Substitutions in an antibody Fv modelled against endoribonuclease YbeY

The target was endoribonuclease YbeY, or possibly one domain of it, from a candidate division WOR-3 bacterium.

Target sequence (residues given without a prefix): MIKAMLPGRPLSQKLLKPTKKKVKVNIFGIKNGKLKKEITKLINQILKKEKIKTKELNLIICDDEFIKKLNRKFLKRNYPTDVLAFNFDKDFLGEIYVSKDQALKQAKEDKVKYTYRLKYLILHGLFHLLSYSHSEMERLIVKYL

Starting Fv (heavy chain H: and light chain L:, each numbered sequentially): VH: EVQLVESGGGLVQPGGSLRLSCAASGLTLSSQFMRWVRQAPGKGLEWVSLITNSGVTDYADSVKGRFIISRHNSKNILYLQMNSLRAEDTAVYFCARLYGALGSDVWGQGTAVTVSA VL: DIQLTQSPSFLSASVGDRVTITCRASQGGLFEAAWYQQKPGRAPKLLIYAASNLASGVPSRFSGSGSGTVFTLTISSLQPEDFATYYCQQNYKFIATFGQGTKLEIK

Predicted starting complex, target first:
């Protein structure tokens, strides 16, 4: 007896965008709520565009002293760096550490706003988590900013 | 779906050695920061050791030089080698996943270690 | 180097009560406190991370707040299953420090 000739789910369900699951971006070291929302939107836009399925990541804005100690302890380097990234797994993408001191210094050197340079460094860390090459990163960061 | 199961605890004499195991399922240990945390009878929680996803290790001062955290990536097992054991090492030992820099979201049920003559 | 002191160390309360537990750090850290619940003979369970974020599967009656050196855990309407010991914890450069614990007895 014939059975499964009924059509599948209604077309309206296929046309409706499913509830999008935003990636949770836990941001530390920034008190400005407007800036936090801007950074969260930017990261989510990029993860969606690059088709990255993850649930969460951490972003830590810190000073040179903090990031130097992390760099020394976990990467055995004794200099401050501007960005460190620790890649985890599919559901928890990782952690990005950015020195606000380096962001400020570089913003002054390049004559750009602090918030522009801060976002630049954040995206640099993000593309490290996504395993992009250095040359790809530089082009993509400018594109999204 | 994520599970951590500790084993290898038991009774051991002071100065002895013991190796704890933590078998993981539903997560890949080489992608995680993992820690050991212990709890002496009737006492609070005490951090013991950390291993990062890249294999960098760290230890509490009370166990440094005596305990070695390690993992076997293909078997997906975390280890704690405990040497030169002392009475104060008596505790339930938990393995846990470090949730980034924020805390531990997945814990095993623990394995008991008793150091007694 | 960070020490965490919880208050109170022991708390007795009735079902339906609002309960607040305080955690004080000897110095501020970049990372906010986490809170764990531990029932006798069981592993700790993460309740709150980053001072105020509710962990997956944790009832909404639990909430956290605070920043800098002082953090609180609040249970808005105490339930019988909330009898447990509660620990605050702070990560500082991945080194974990736990508070001494607060034993909550429901009566």
């Amino acid at each position: 007896m014939i059975k499964a000739m009924l059509p599948g789910r209604p077309l309206s369900q296929k046309l409706l965008k499913p509830t999008k699951k935003k990636v949770k971006v836990n941001i530390f070291g920034i008190k400005n709520g407007k800036l936090k929302k801007e950074i969260t939107k930017l990261i989510n836009q990029i993860l969606k565009k690059e088709k990255i399925k993850t649930k969460e990541l951490n972003l830590i804005i810190c000073d040179d002293e903090f990031i130097k100690k992390l760099n020394r302890k976990f990467l055995k380097r004794n200099y401050p760096t501007d960005v460190l990234a620790f890649n985890f797994d599919k559901d928890f993408l990782g952690e990005i550490y950015v020195s606000k001191d380096q962001a400020l210094k570089q913003a002054k050197e390049d004559k750009v706003k602090y918030t522009y340079r801060l976002k630049y460094l954040i995206l640099h860390g993000l593309f490290h988590l996504l395993s992009y090459s250095h040359s790809e990163m530089e082009r993509l960061i400018v594109k999204y900013l | 779906e994520v599970q951590l199961v500790e084993s290898g605890g038991g009774l051991v004499q002071p100065g002895g050695s013991l190796r704890l195991s933590c078998a993981a399922s539903g997560l890949t240990l080489s992608s995680q920061f993992m820690r050991w945390v212990r709890q002496a009878p009737g006492k609070g929680l005490e951090w013991v050791s950390l291993i990062t996803n890249s294999g960098v290790t760290d230890y509490a001062d009370s166990v440094k030089g005596r305990f070695i955290i390690s993992r076997h990536n293909s078997k997906n097992i975390l280890y704690l080698q405990m040497n030169s054991l002392r009475a104060e090492d008596t505790a339930v030992y938990f393995c846990a996943r470090l949730y980034g820099a924020l805390g531990s979201d997945v814990w095993g049920q623990g394995t008991a270690v008793t150091v007694s003559a | 180097d960070i020490q965490l002191t919880q208050s109170p160390s022991f708390l007795s309360a009735s079902v339906g009560d609002r309960v607040t537990i305080t955690c004080r750090a000897s110095q501020g850290g970049l990372f906010e406190a986490a809170w764990y619940q531990q029932k006798p003979g069981r592993a700790p369970k993460l309740l709150i991370y980053a001072a105020s974020n509710l962990a997956s599967g944790v009832p909404s009656r639990f909430s956290g707040s605070g920043s800098g050196t002082v953090f609180t855990l609040t249970i808005s309407s105490l339930q019988p299953e909330d009898f447990a010991t509660y620990y605050c914890q702070q990560n500082y450069k991945f080194i974990a420090t736990f508070g001494q614990g607060t034993k909550l007895e429901i009566k």

All structures and effects here were computed rather than measured, with each outcome drawn from a comparison of predicted interfaces.

Mutant 1. L:N53I, in CDR-L2, was predicted to be deleterious relative to the starting design, which remained the incumbent. L:Asn53 had only grazed Lys24 and Asn26 on the target's strands, and the mutant could not be placed with confidence. A branched hydrocarbon probably suited these polar neighbours less well than an amide able to form hydrogen bonds.

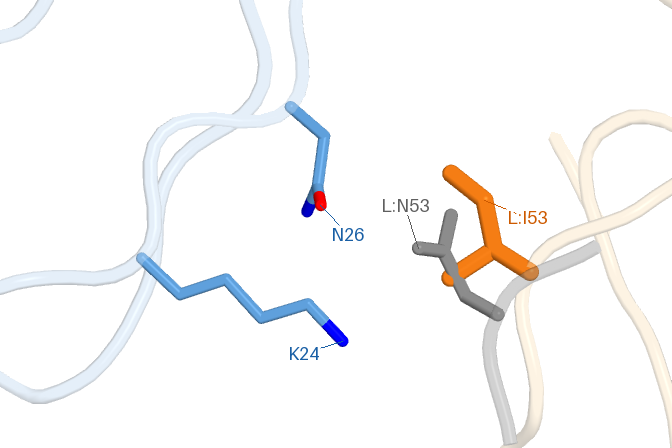
L:N53I near Lys24 and Asn26, with the old side chain in gray, the new one in orange and target residues in blue. Dashes in these pictures mark polar contacts in a single prediction; the text follows the consensus of the predictions, so the two can differ.

Mutant 2. H:F33W, in CDR-H1, was predicted to be beneficial and became the incumbent. H:Phe33 had packed against Phe86 and Phe88. The tryptophan kept both and also reached Phe74 on a target helix, while L:Leu30 gained contact with Phe28. The larger indole ring plausibly covered more of this aromatic patch.

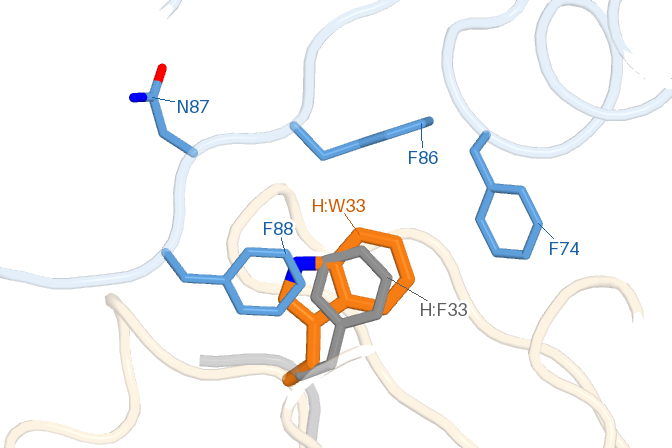
H:F33W with target Phe74, Phe86, Asn87 and Phe88.

Mutant 3. H:L98V, in CDR-H3, made binding far less likely, by the model. H:Leu98 had barely reached Phe88, yet valine left no reliable pose. So faint a contact did not explain the loss, though branching close to the backbone may have disturbed the loop's shape.

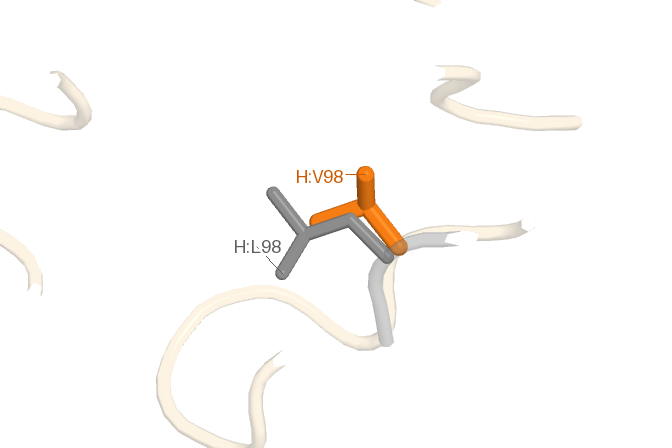
H:L98V, with no target residue near enough to be drawn.

Mutant 4. The framework substitution L:Y49W was predicted to be strongly deleterious. L:Tyr49 had rested against Glu56 and formed a hydrogen bond to it, whereas the mutant's binding mode was uncertain. Tryptophan is bulkier and lacks the hydroxyl, so it probably could not serve this carboxylate in the same way.

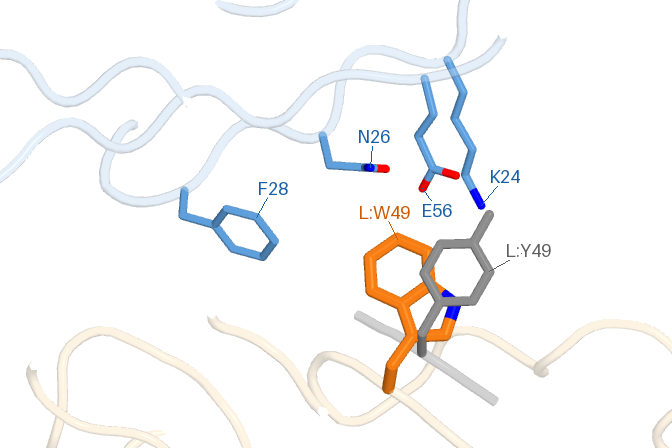
L:Y49W with target Lys24, Asn26, Phe28 and Glu56.

Mutant 5. With L:F31E, in CDR-L1, the model found binding much less likely. L:Phe31 had lain against Phe28, Ile60, Phe66 and Tyr97, a largely hydrophobic surface spanning strands and a helix. No trustworthy pose emerged with glutamate, presumably because it removed the ring and brought a charge to a patch poorly equipped to compensate for it.

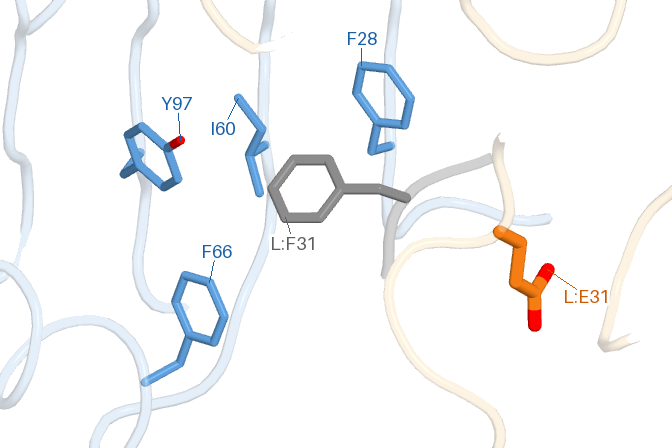
L:F31E laid onto the incumbent's pose, with target Phe28, Ile60, Phe66 and Tyr97.

Mutant 6. A strongly deleterious effect was predicted for L:L30P, also in CDR-L1. L:Leu30 had packed on Phe28, Ile60 and Phe66, and the proline mutant found no dependable placement. Proline has less reach and restricts the backbone, which may have cost these contacts and also displaced the adjacent L:Phe31.

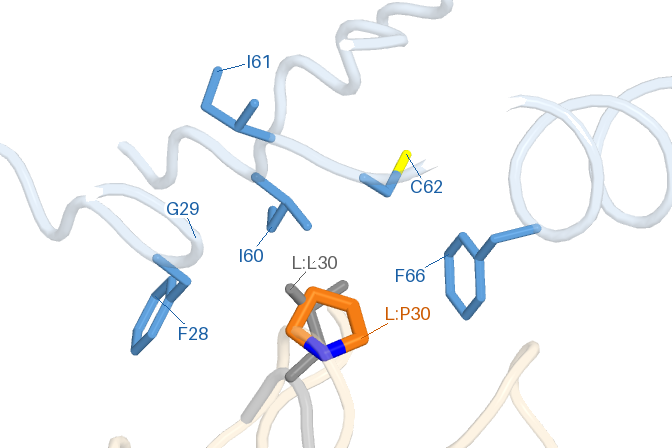
L:L30P with target Phe28, Ile60, Cys62 and Phe66.

Mutant 7. H:G100R, in CDR-H3, was far less likely to bind, by the model. H:Gly100 had sat just within reach of Phe88, Phe92 and Glu95. Although arginine might in principle pair with the glutamate, the complex could not be modelled confidently. The site may have lacked room for a side chain, or the loop may have needed glycine's flexibility.

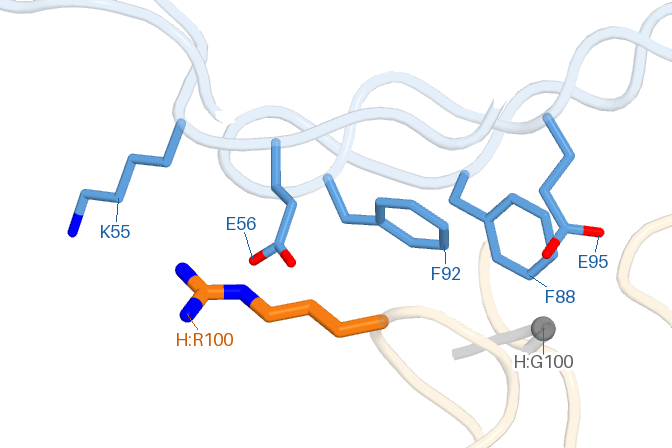
H:G100R laid onto the incumbent's pose, with target Glu56, Phe88, Phe92 and Glu95.

Mutant 8. H:R97S, in CDR-H3, was predicted to be highly deleterious. H:Arg97 had formed a salt bridge with Asp89 in a target loop, and without it the pose was unresolved. Serine is short and uncharged, so losing this ion pair was the likely cause.

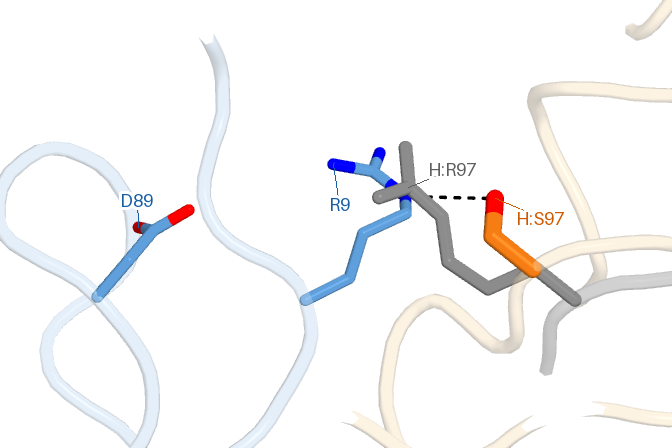
H:R97S with target Arg9 and Asp89.

Mutant 9. The model judged H:L102Y, in CDR-H3, much less likely to bind. H:Leu102 had fitted against Glu56 and Phe92, while tyrosine gave no convincing arrangement of the complex. Its broad, rigid ring may have been too much for a space that held an aliphatic side chain.

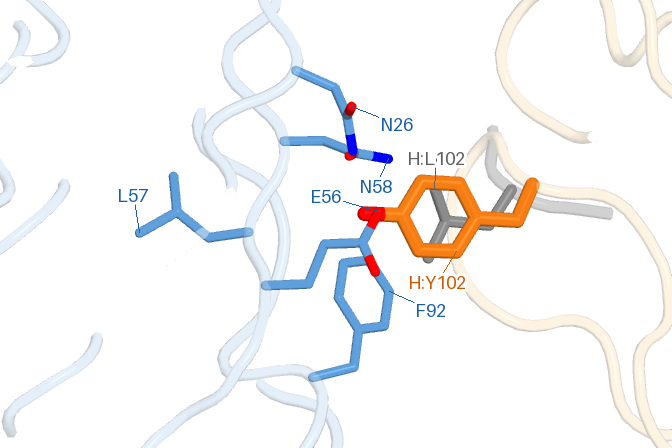
H:L102Y laid onto the incumbent's pose, with target Asn26, Glu56, Asn58 and Phe92.

Mutant 10. H:S31D, in CDR-H1, was predicted to be neutral and was not kept. Serine and aspartate alike only brushed Phe88. Elsewhere, H:Tyr99 gained a hydrogen bond to Glu56, and L:Leu30 traded Phe28 for Cys62. The position seemed peripheral enough to accept a charge without profiting from it.

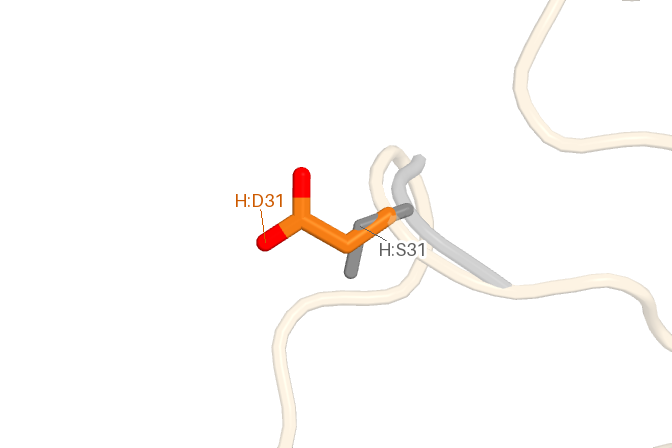
H:S31D, with no target residue close enough to appear.

Mutant 11. For H:G100T, the prediction was strongly deleterious. Glycine's light contacts with Phe88, Phe92 and Glu95 gave way to an uncertain pose, as they had with arginine. That a much smaller, uncharged residue also fared badly pointed to tight space or backbone geometry, more than charge, as the constraint.

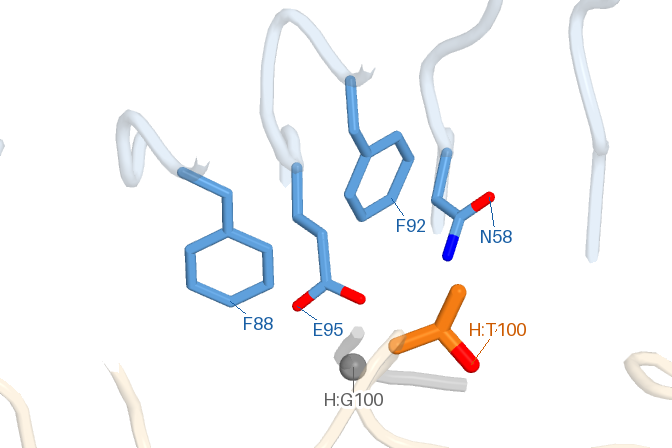
H:G100T with target Asn58, Phe88, Phe92 and Glu95.

Mutant 12. H:L102M left binding about as likely as before, by the model, and the incumbent stood. Methionine packed on Phe28, where leucine had met Glu56 and Phe92. H:Tyr99 again picked up a hydrogen bond to Glu56, and L:Leu30 exchanged Phe28 for Cys62. Taken with the tyrosine mutant, this suggested a site that accepted flexible, nonpolar chains of roughly leucine's size.

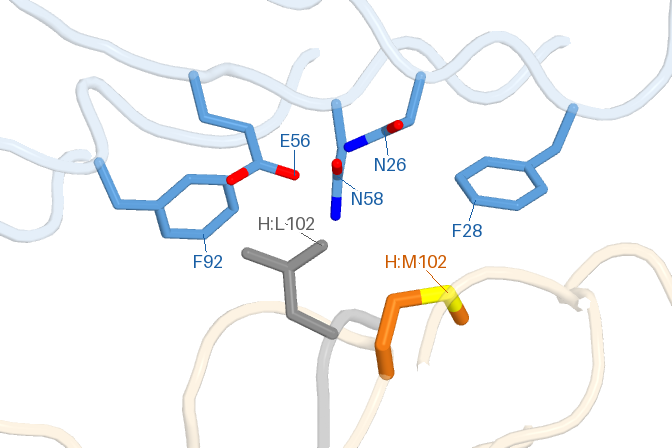
H:L102M with target Asn26, Phe28, Glu56, Asn58 and Phe92.

Mutant 13. H:Y99V, in CDR-H3, was predicted to be deleterious. In the incumbent, H:Tyr99 had hydrogen-bonded to Asp89 and packed against both Asp89 and Phe92. The valine mutant lacked a well-defined pose, perhaps because its side chain was too short to cover this target loop. Ring and hydroxyl had been removed together, so this mutant alone could not separate their roles.

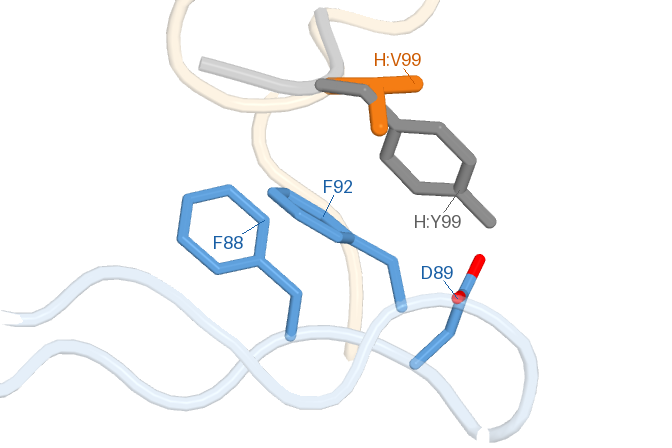
H:Y99V with target Phe88, Asp89 and Phe92.

Mutant 14. H:D58W, in CDR-H2, was less likely to bind, by the model. H:Asp58 had packed against the helical Lys73 and formed a salt bridge with it; tryptophan retained only the packing. Lys73 also gained contact with H:Val56 and a hydrogen bond to the backbone of H:Thr57, but L:Leu30 lost Phe28 and L:Phe94 lost Phe74. The new contacts apparently did not make up for the ion pair and the lost hydrophobic packing.

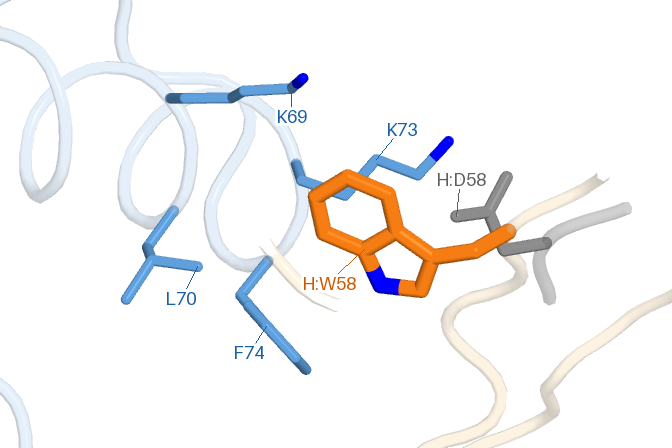
H:D58W with target Lys69, Leu70, Lys73 and Phe74.

Mutant 15. H:A101S, in CDR-H3, was predicted to be strongly beneficial and became the incumbent, with H:F33W retained. H:Ala101 had packed on Phe28 and made a backbone hydrogen bond to Glu95. Serine gave up the packing but kept that bond, and added side-chain hydrogen bonds to Glu95 and Tyr97 on the target's sheet. The pose shifted: H:Tyr99 now packed against Glu56 and hydrogen-bonded to it, while L:Leu30 lost Phe28 and L:Phe31 lost Phe66. A hydroxyl that satisfied two polar groups with little added bulk probably drove the gain, although the repositioning may have contributed.

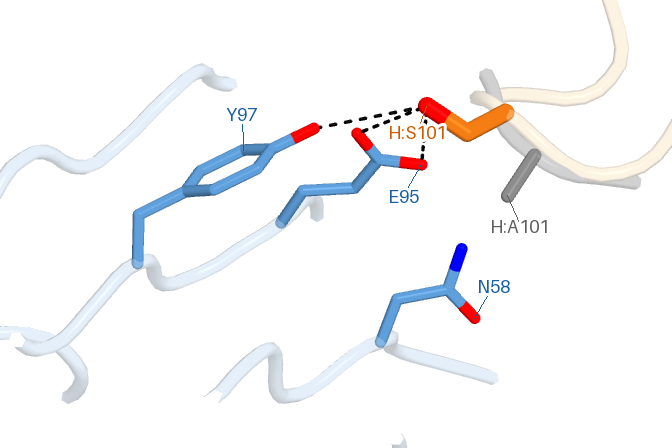
H:A101S, with the previous binder laid onto the new pose, beside target Asn58, Glu95 and Tyr97.

Mutant 16. A neutral effect was predicted for H:Y99F, which was not carried forward. In the new incumbent, H:Tyr99 had touched Leu16, Glu56 and Phe92, with a hydrogen bond to Glu56. Phenylalanine lost that bond and the Leu16 contact but still packed on Glu56 and Phe92. Set beside the valine mutant, albeit in a different background, this implied that the ring mattered more than the hydroxyl.

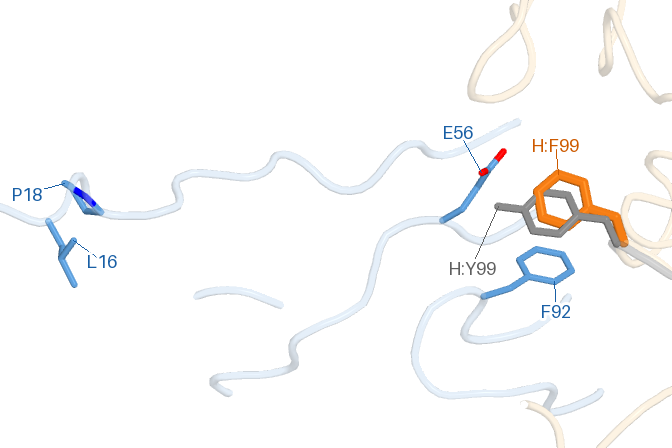
H:Y99F with target Leu16, Pro18, Glu56 and Phe92.

Mutant 17. L:K93L, in CDR-L3, made binding more likely, by the model, and was kept. L:Lys93 had packed along Phe66, Lys69 and Leu70, placing its positive charge near that of Lys69. Leucine preserved this packing and gained a backbone hydrogen bond to Lys73. L:Tyr92 also formed a hydrogen bond to Lys69, while L:Phe94 lost contact with Leu70. Relieving the repulsion while keeping a hydrocarbon against the helix was the likely source of the benefit.

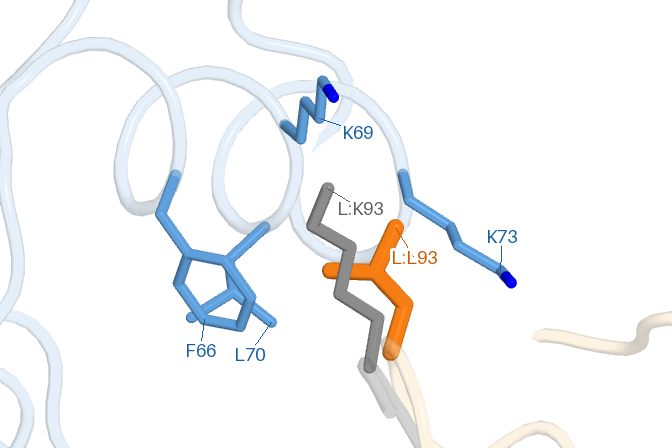
L:K93L with target Phe66, Lys69, Leu70 and Lys73.

The best design overall was H:F33W/H:A101S/L:K93L. Its interface was modelled with confidence, and it was predicted to be far more likely to bind than the starting Fv.

Final Fv: VH: EVQLVESGGGLVQPGGSLRLSCAASGLTLSSQWMRWVRQAPGKGLEWVSLITNSGVTDYADSVKGRFIISRHNSKNILYLQMNSLRAEDTAVYFCARLYGSLGSDVWGQGTAVTVSA VL: DIQLTQSPSFLSASVGDRVTITCRASQGGLFEAAWYQQKPGRAPKLLIYAASNLASGVPSRFSGSGSGTVFTLTISSLQPEDFATYYCQQNYLFIATFGQGTKLEIK

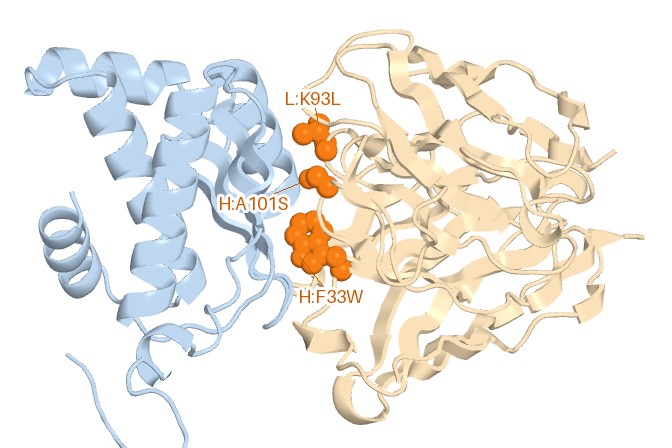
The whole final complex, with the target in pale blue, the Fv in pale orange and the side chains changed from the start as orange spheres.

Against this target, the predictions favored aromatic and aliphatic side chains over the exposed hydrophobic patches. Tryptophan at H:33 spanned Phe74, Phe86 and Phe88, with H:Leu50, H:Thr52, H:Val56 and L:Phe94 also gathered on Phe74. L:Leu30 and L:Phe31 together covered Phe28, Ile60, Phe66 and Tyr97. H:99 appeared to need an aromatic ring against Phe92, H:102 accepted leucine or methionine, and L:93 did better with leucine than lysine beside Lys69.

The favored polar groups each had a matching partner: serine at H:101 for Glu95 and Tyr97, arginine at H:97 for Asp89, aspartate at H:58 for Lys73, tyrosine at L:49 for Glu56, and asparagine at L:53 for Asn26. The predictions argued against breaking either salt bridge, putting charge at L:31 or proline at L:30, and placing bulkier rings at L:49 or H:102. They also favored leaving H:Leu98 and H:Gly100 alone, since every replacement tried there was strongly deleterious in the model despite how little either residue touched the target.